Nanobody variants against a tRNA-specific adenosine deaminase

A tryptophan on a helix is the landmark of this site on tRNA-specific adenosine deaminase from Betaproteobacteria. The helical surface it belongs to mixes leucines with polar and charged side chains, and it adjoins a stretch of beta strand.

Target sequence: MTRPHDEWAMRLALDQAQNAWLAGEVPVGAVILYQGQVLATGYNRPITTHDPTAHAEIVALRHAAALKSNYRLPDCELFVTLEPCAMCAMALMHARFSRIVYATPDPKTGAAGSVVDLFAQPLLNHHTQIEGGVLADPAARLLRDFFAERRAQARERRALRSGQAAPIPVGEAIELHDGPFEPSKEHP

Starting nanobody (VHH): EVQLVESGGGLVQPGGSLRLSCAASGFRFRYFPMSWVRQAPGKGLEWIGRIDGFGVISYNPSLESLVTISRDNSKNTLYLQMNSLRAEDTATYYCARELLLGGPLKFVIDYWGQGTTVTVSS

Predicted starting complex, target first:
Amino acid sequence: MTRPHDEWAMRLALDQAQNAWLAGEVPVGAVILYQGQVLATGYNRPITTHDPTAHAEIVALRHAAALKSNYRLPDCELFVTLEPCAMCAMALMHARFSRIVYATPDPKTGAAGSVVDLFAQPLLNHHTQIEGGVLADPAARLLRDFFAERRAQARERRALRSGQAAPIPVGEAIELHDGPFEPSKEHP
Amino acid sequence: EVQLVESGGGLVQPGGSLRLSCAASGFRFRYFPMSWVRQAPGKGLEWIGRIDGFGVISYNPSLESLVTISRDNSKNTLYLQMNSLRAEDTATYYCARELLLGGPLKFVIDYWGQGTTVTVSS
């Protein structure tokens, strides 16, 4: 069931996906809500962390579990820009999330209906709800743009000596003063 | 390389209006939140507001009635409309790109332009 805050949360997940892109990673992002507020975030980073499990959902899950001092997160909702793969689907169900929302289907590895549906298996899934389609078109466009850029870069690298992927800028950013605005605020 | 180039500043009479533009290049503009920040002479930076790639805007409450932020993703351009300008709105106005850092949600500016100067004087 789409709720008024779902698009807001998915926009934040898409902002996290941009951090993945800047790091040279497939741009997938995730946020975890607790009581309507952001508890934790994550973005895809298996290349930069040398960790094949470092998908956006897993990064966010580990952060949320540490903050809550509990590997079970039954009052939490997770928003992710791409349909979870089988690894992430099982991890999210082990965490006992009440609700998972994804933006765009993943026809290659999606485990919420595209390739398999692990959430539809009652011996595996006791109570976690899963739904997709929130901001699906923008999320799909982001992925298409990324892979198009990577194909163009691969052709250029074969013709030239390789460069390194640009790192995410750090250290030179000016901190905004604490404004009165929070990202969750609804505006007319 | 990321470039943000502001334009449209100048001298304007009190009570007047002015529209600033920011031409963006070197990155995928449509995917980034963008903001306007200003600095009056002798003062610190004052955040005006941000607009994300979906057109969702957050304003500094003290300025919300005075400004309108918009963007045109097809032209890679950010806009600031200012109305009923006062002498205290005299400042250099900067276009900025924002990132959302993880953990506690925190927007930071990782690139900004050289600014355009607005002088409100009779």

The structures here are modeled, so read every effect on binding as a prediction rather than a measurement. Numbering is sequential along each chain, with no antibody scheme, and residues belong to the binder unless marked as the target's.

In the starting design, our first lead, CDR1 lies against target Q18, W21, L22 and D145, while CDR2 gathers around target R11. CDR3 reaches from that helix to target V38 and T41 and, along with the framework, touches the target's C-terminal tail.

1. As for Y59F, the binder is predicted to end up binding about as well as before. Y59 in CDR2 has no lasting contact with the target, and phenylalanine only grazes target P180. The hydroxyl seems to contribute little, but removing it brings no advantage, so the current lead keeps tyrosine.

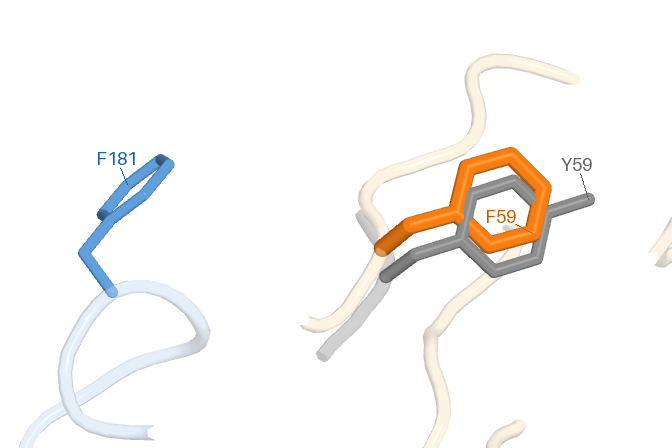
Y59F is shown near target F181, with the old side chain in gray, the new one in orange and the target in blue. Here and below, any dashes link polar atoms that lie close in one sampled model; the text goes by what most predictions agree on, which may be fewer bonds.

2. With F54M applied, predicted binding is reduced. F54 in CDR2 nestles among target R11, L14, L135 and P138, whereas the methionine variant cannot be placed reliably. A flat, rigid ring probably fills this largely nonpolar patch better than a flexible chain does, and F54 stays.

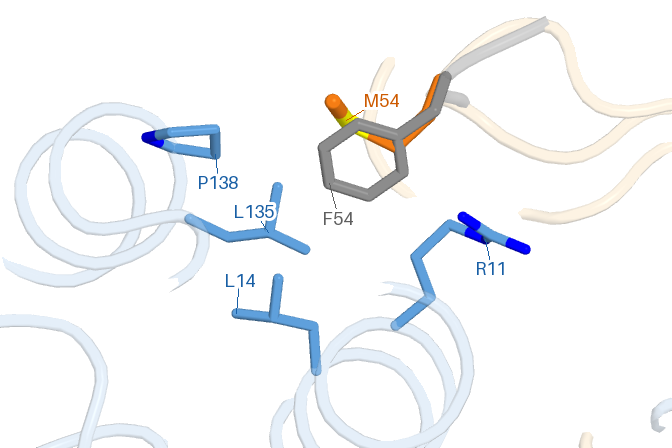
F54M is overlaid on the earlier pose, among target R11, L14, L135 and P138.

3. For the G102P/P104G variant, computed affinity rises sharply relative to the current lead. G102 only brushes target Q16 and T41, but proline there rests against target Y43. P104 has no stable contact, and its replacement lightly touches target V38 and T41. The pose shifts as well: L100 now leans on target Q16, the L101 backbone hydrogen bonds to that glutamine, and G103 pairs backbone to backbone with target T41. Relocating the rigid proline and flexible glycine may let CDR3 fit the strand, though neither mutation is tested alone. This variant becomes the current lead.

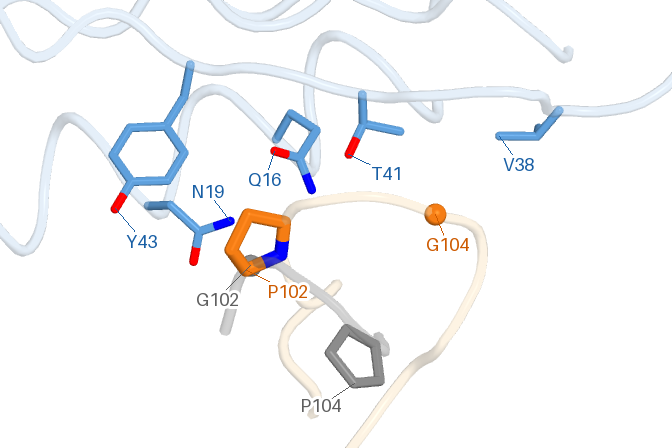
G102P/P104G is shown with target Q16, N19, V38, T41 and Y43.

4. As a result of R97W/G104H, predicted affinity decreases greatly. In the current lead, R97 skims target L22 and G104 skims target V38 and T41. Such light contacts do not explain the loss, and the variant has no dependable pose. Added bulk may distort CDR3, and both mutations are dropped.

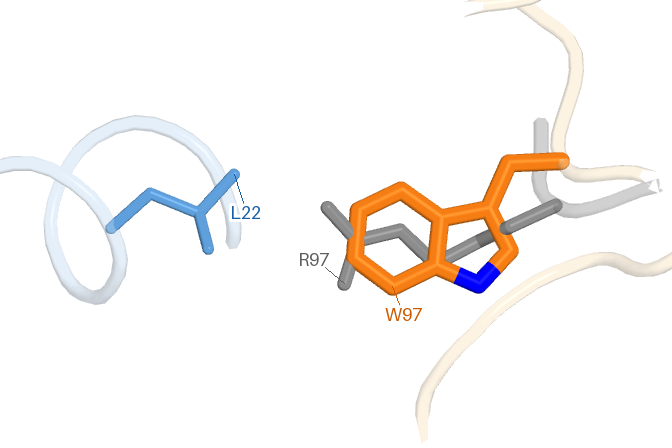
R97W is overlaid on the earlier pose beside target L22.

5. Mutant R28E/F32H/F54I has greatly diminished binding in the model. Beforehand, R28 lies along target W21 and forms a salt bridge with target E149, F32 covers target Q18 and L22, and F54 fills its nonpolar patch. The new contacts are uncertain. Charge reversal near an acid, a more polar ring at 32 and the loss of the ring at 54 could each contribute, and none is kept.

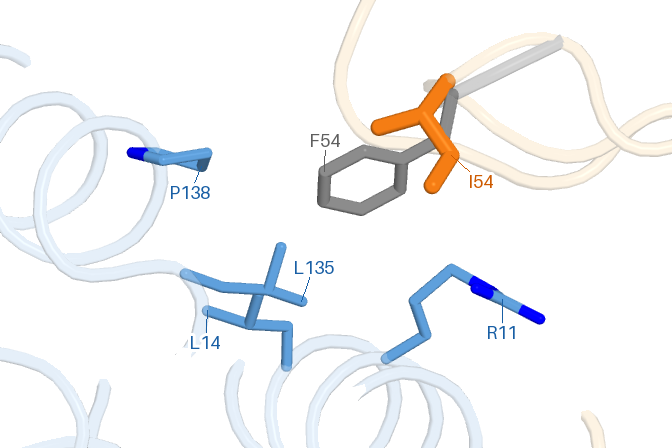
F54I is overlaid on the earlier pose with target R11, L14, L135 and P138.

6. As for P102R/L105D, the binder is expected to end up binding far worse. It gives up P102 against target Y43 and L105 against target L12 and V38, and no trustworthy arrangement emerges. Burying aspartate between hydrophobic side chains is usually costly, and arginine may be unwelcome near target R45. The current lead stands.

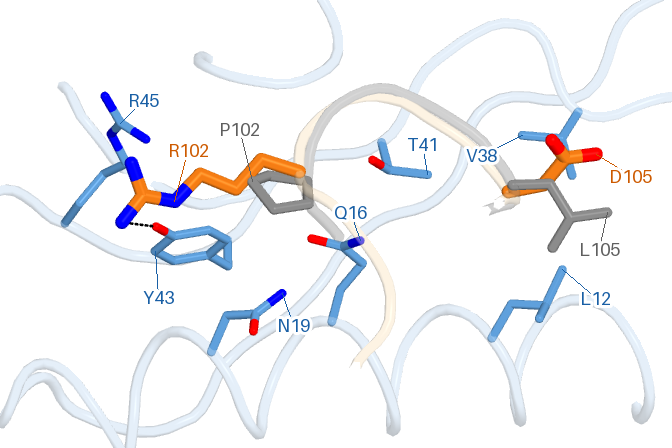
P102R/L105D is shown with target residues including L12, V38, Y43 and R45.

7. With R28V/F54M/V56Q applied, modeled binding is reduced. V28 still touches target W21 but cannot make the salt bridge to target E149. M54 meets target R11, L135 and P138 while missing target L14, which fits the idea that methionine fills this patch less fully. Q56 lies against target R11 just as valine does. A new salt bridge between R50 and target D15 apparently fails to compensate, and the variant is set aside.

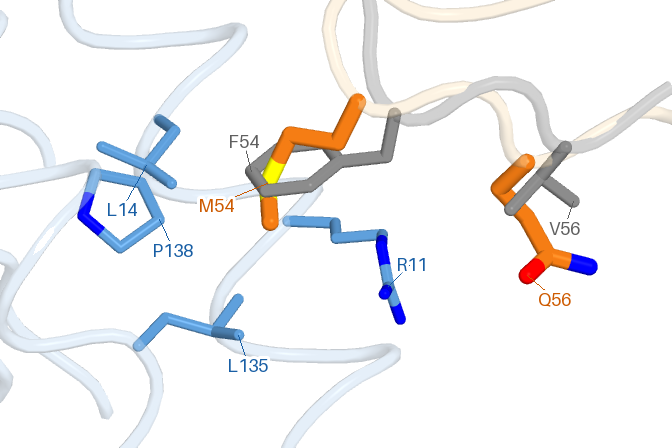
F54M/V56Q is shown against target R11, L14, L135 and P138.

8. For the D52Y/L101V/G103R variant, predicted affinity falls steeply. In the current lead, D52 pairs with the charge of target R11, the L101 backbone hydrogen bonds to target Q16, and the G103 backbone to target T41 and H63. The variant's placement is unresolved, but tyrosine cannot form that salt bridge, and arginine may not fit where glycine approaches the strand so closely. Nothing carries forward.

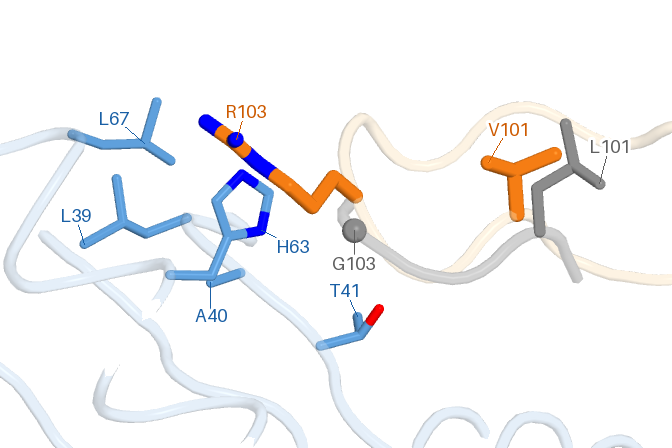
L101V/G103R is overlaid on the earlier pose near target L39, A40, T41, H63 and L67.

9. As a result of V56L/G104P, computed affinity decreases sharply. V56 rests on target R11 and G104 just reaches target V38 and T41, while their replacements cannot be located with confidence. The starting design accommodates proline at 104, but combined with P102 it may make the loop too stiff. The larger leucine could also be responsible, and both are discarded.

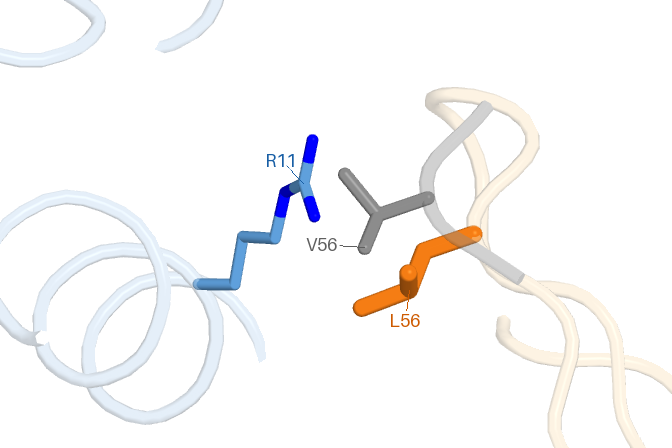
V56L is shown beside target R11.

10. Mutant R28K/L100W/G103D shows strongly diminished predicted binding. L100 ordinarily sits against target L12, D15 and Q16, with backbone hydrogen bonds to target Q16 and N19. G103 holds target T41 and H63, and R28 meets target W21 and E149. The variant yields no clear pose. Lysine preserves the charge, so an oversized tryptophan or a crowded aspartate seems the likelier cause. The current lead is unchanged.

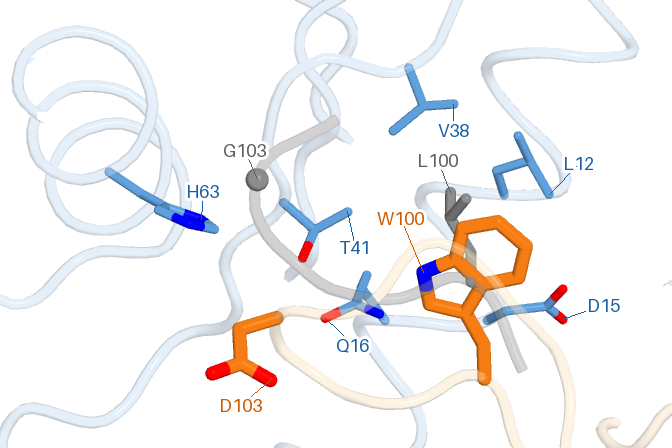
L100W/G103D is shown with target L12, D15, Q16, V38, T41 and H63.

11. As for R28H, the binder ends up with about the same predicted affinity. Histidine keeps the contact with target W21 and replaces the salt bridge to target E149 with a hydrogen bond, while Y31 loses touch with target Q18. Position 28 thus appears not to need a salt bridge. Since nothing is gained, the mutation is not adopted.

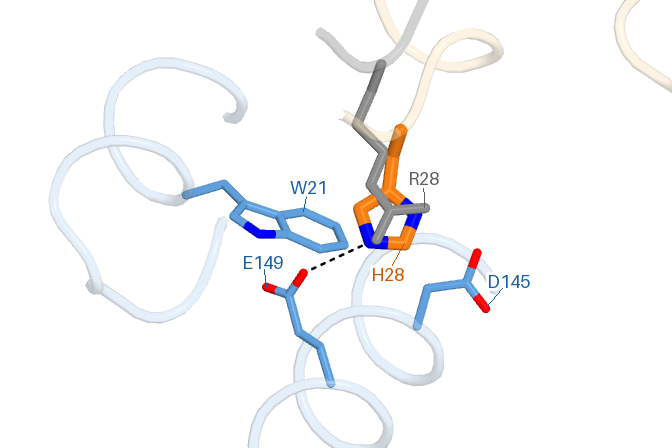
R28H is shown with target W21, D145 and E149.

12. With S58E applied, binding is predicted to be enhanced. Neither serine nor glutamate at this CDR2 position makes a persistent contact with the target, so contacts do not explain the gain. Longer-range electrostatics or an effect on the loop's own shape is possible. The variant becomes the current lead.

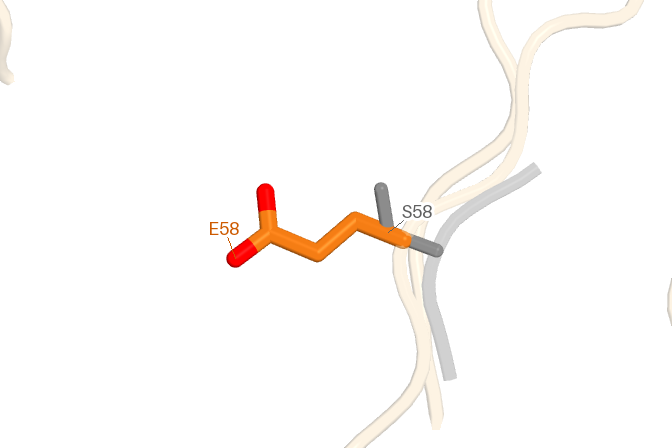
S58E is shown with no target residue close enough to draw.

13. For the F32Q/G103D variant, expected affinity falls far below that of the current lead. F32 offers a nonpolar face to target Q18 and L22, and G103 is hydrogen bonded to the backbone of target T41. The mutated complex is too uncertain to read. Glutamine probably covers the leucine poorly, and a side chain at 103 may again obstruct the strand. Both original residues stay.

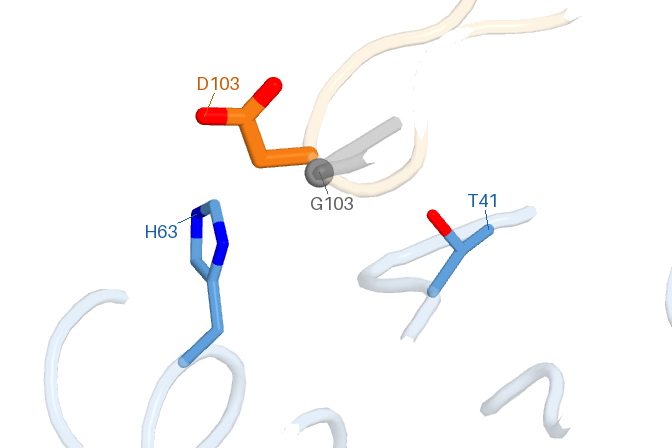
G103D is overlaid on the earlier pose near target T41 and H63.

14. As a result of Y31F, modeled affinity decreases greatly. Y31 lies against target Q18, W21, L142 and D145 and hydrogen bonds to that aspartate. Phenylalanine touches target Q18, R141 and L142, but loses target W21 and D145, including the hydrogen bond. Contacts gained by W47 with target L176 and by K106 with target E175 do not make up the difference. Unlike the hydroxyl at 59, this one has a partner and probably anchors the ring, so Y31 is retained.

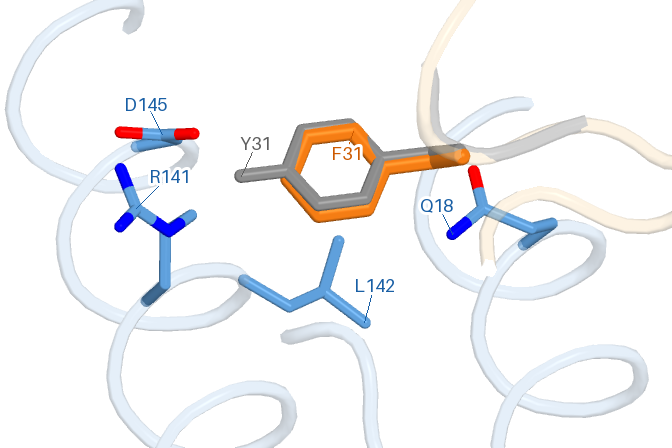
Y31F is shown with target Q18, R141, L142 and D145, the old binder overlaid on the new pose.

15. Mutant F54M/R97K/L100H is computed to have severely diminished binding. It alters F54 in its nonpolar patch, R97 at the edge of target L22, and L100 against target L12, D15 and Q16, leaving no reliable picture of the new contacts. F54M is already unfavorable alone, and a polar ring may be a poor substitute for leucine at 100. The variant is dropped.

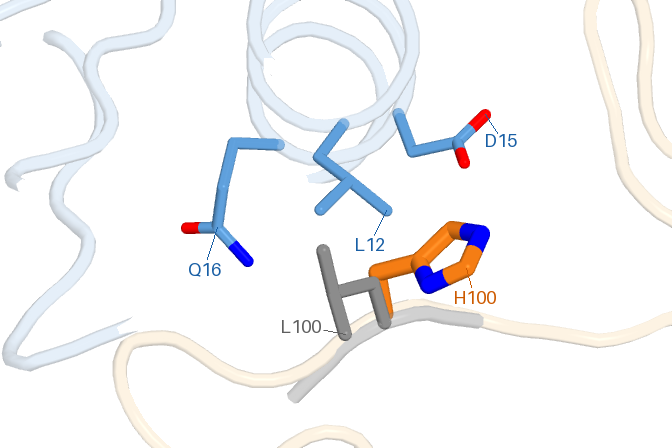
L100H is overlaid on the earlier pose with target L12, D15 and Q16.

16. As for R30Y/D52Q/L105S, the binder is predicted to end up binding much worse. R30 sits near the like charge of target R141, so replacing it might relieve repulsion. However, glutamine lacks the charge that pairs D52 with target R11, and serine offers little of the surface that L105 presents to target L12 and V38. These losses plausibly dominate, although no settled pose confirms it. The current lead remains.

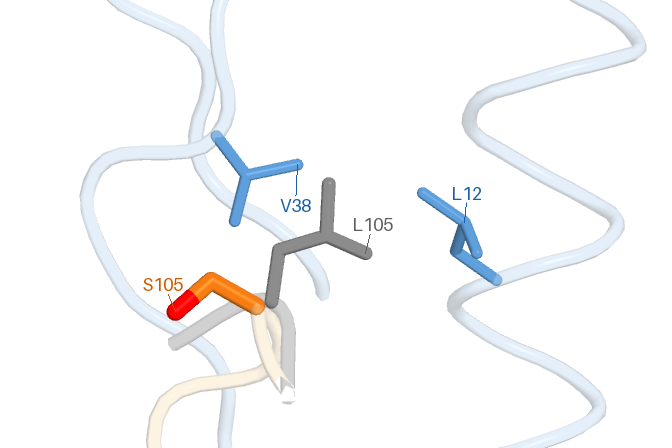
L105S is overlaid on the earlier pose beside target L12 and V38.

17. With F107R applied, expected binding is reduced. F107 only grazes target L12 and D15, whereas arginine forms a salt bridge with that aspartate, and the G104 backbone gains a hydrogen bond to target T41. The contacts alone would suggest an improvement. Perhaps stripping water from the charged groups costs more than their pairing returns. The mutation is not kept.

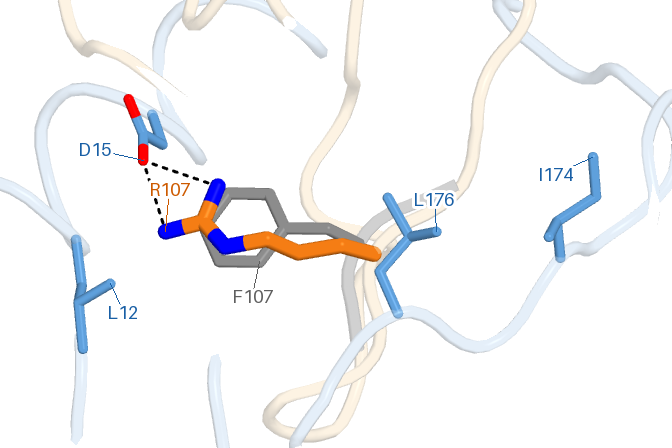
F107R is shown with target L12, D15, I174 and L176, the old binder overlaid on the new pose.

18. For the R28K/P102E/F107Y variant, predicted affinity rises. Where P102 rests only on target Y43, glutamate extends along target G42, Y43, V59 and H63, forming a salt bridge with target R45 and a hydrogen bond with target H63. Y107 turns a glancing contact with target D15 into packing and a hydrogen bond. K28 stays on target W21 but gives up the contact and salt bridge that R28 makes with target D145 in the current lead. The pose shifts: R97 settles against target L22, the backbones of L101 and G104 bond to target T41, and L100 loses its packing on target Q16. The mutations share the credit, and all are carried forward.

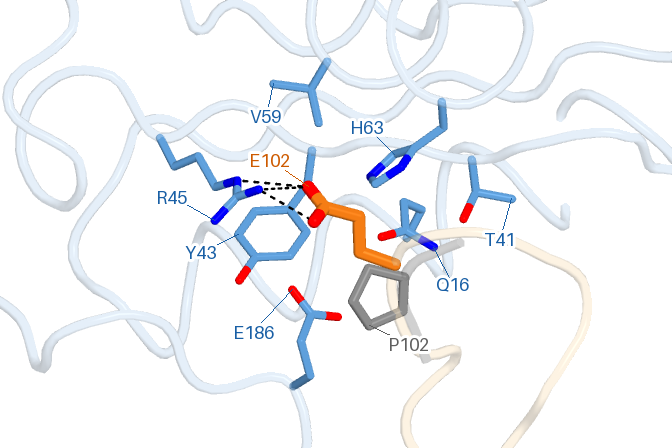
P102E is shown with target residues including T41, Y43, R45, V59 and H63.

This last variant is the best overall, differing from the start by R28K/S58E/G102E/P104G/F107Y. It is predicted to bind far better than the starting design, through a confidently modeled interface.

Final nanobody: EVQLVESGGGLVQPGGSLRLSCAASGFKFRYFPMSWVRQAPGKGLEWIGRIDGFGVIEYNPSLESLVTISRDNSKNTLYLQMNSLRAEDTATYYCARELLLEGGLKYVIDYWGQGTTVTVSS

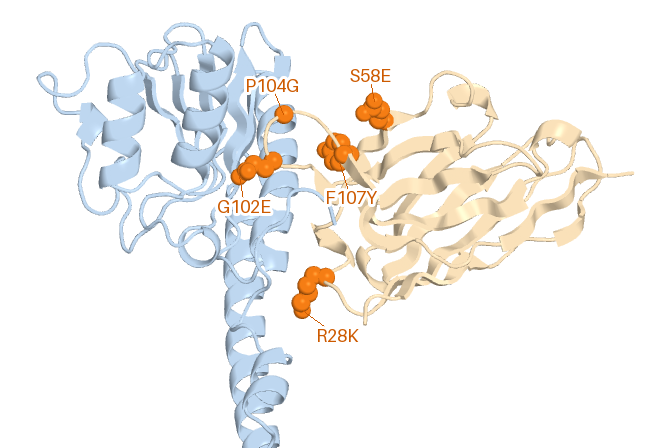
The whole final complex is shown with the target in pale blue, the binder in pale orange and the side chains that differ from the start as orange spheres.

Along the target's helices, the predictions favor aromatic side chains supported by well-placed polar groups. The clearest cases are tyrosine at 31, bonded to target D145, and phenylalanine at 54, seated among target R11, L14, L135 and P138. The favored designs also keep F32 on target L22, D52 opposite target R11, and leucines at 100 and 105 around target L12, although these positions are only mutated in combination. Position 28 is more tolerant, with arginine, histidine or lysine lying against target W21, and glutamate at 58 helps without any lasting contact.

Along the strand, the predictions favor glycines at 103 and 104, which appear to let the CDR3 backbone hydrogen bond to target T41. The best combination adds glutamate at 102, facing target R45 and H63, and a neutral hydrogen bond donor, tyrosine, at 107 beside target D15. The models argue against crowding or stiffening that glycine pair, making the hydrophobic contacts polar, or removing the hydroxyl at 31 or the ring at 54. They also disfavor arginine at 107, where a new salt bridge comes with weaker predicted binding.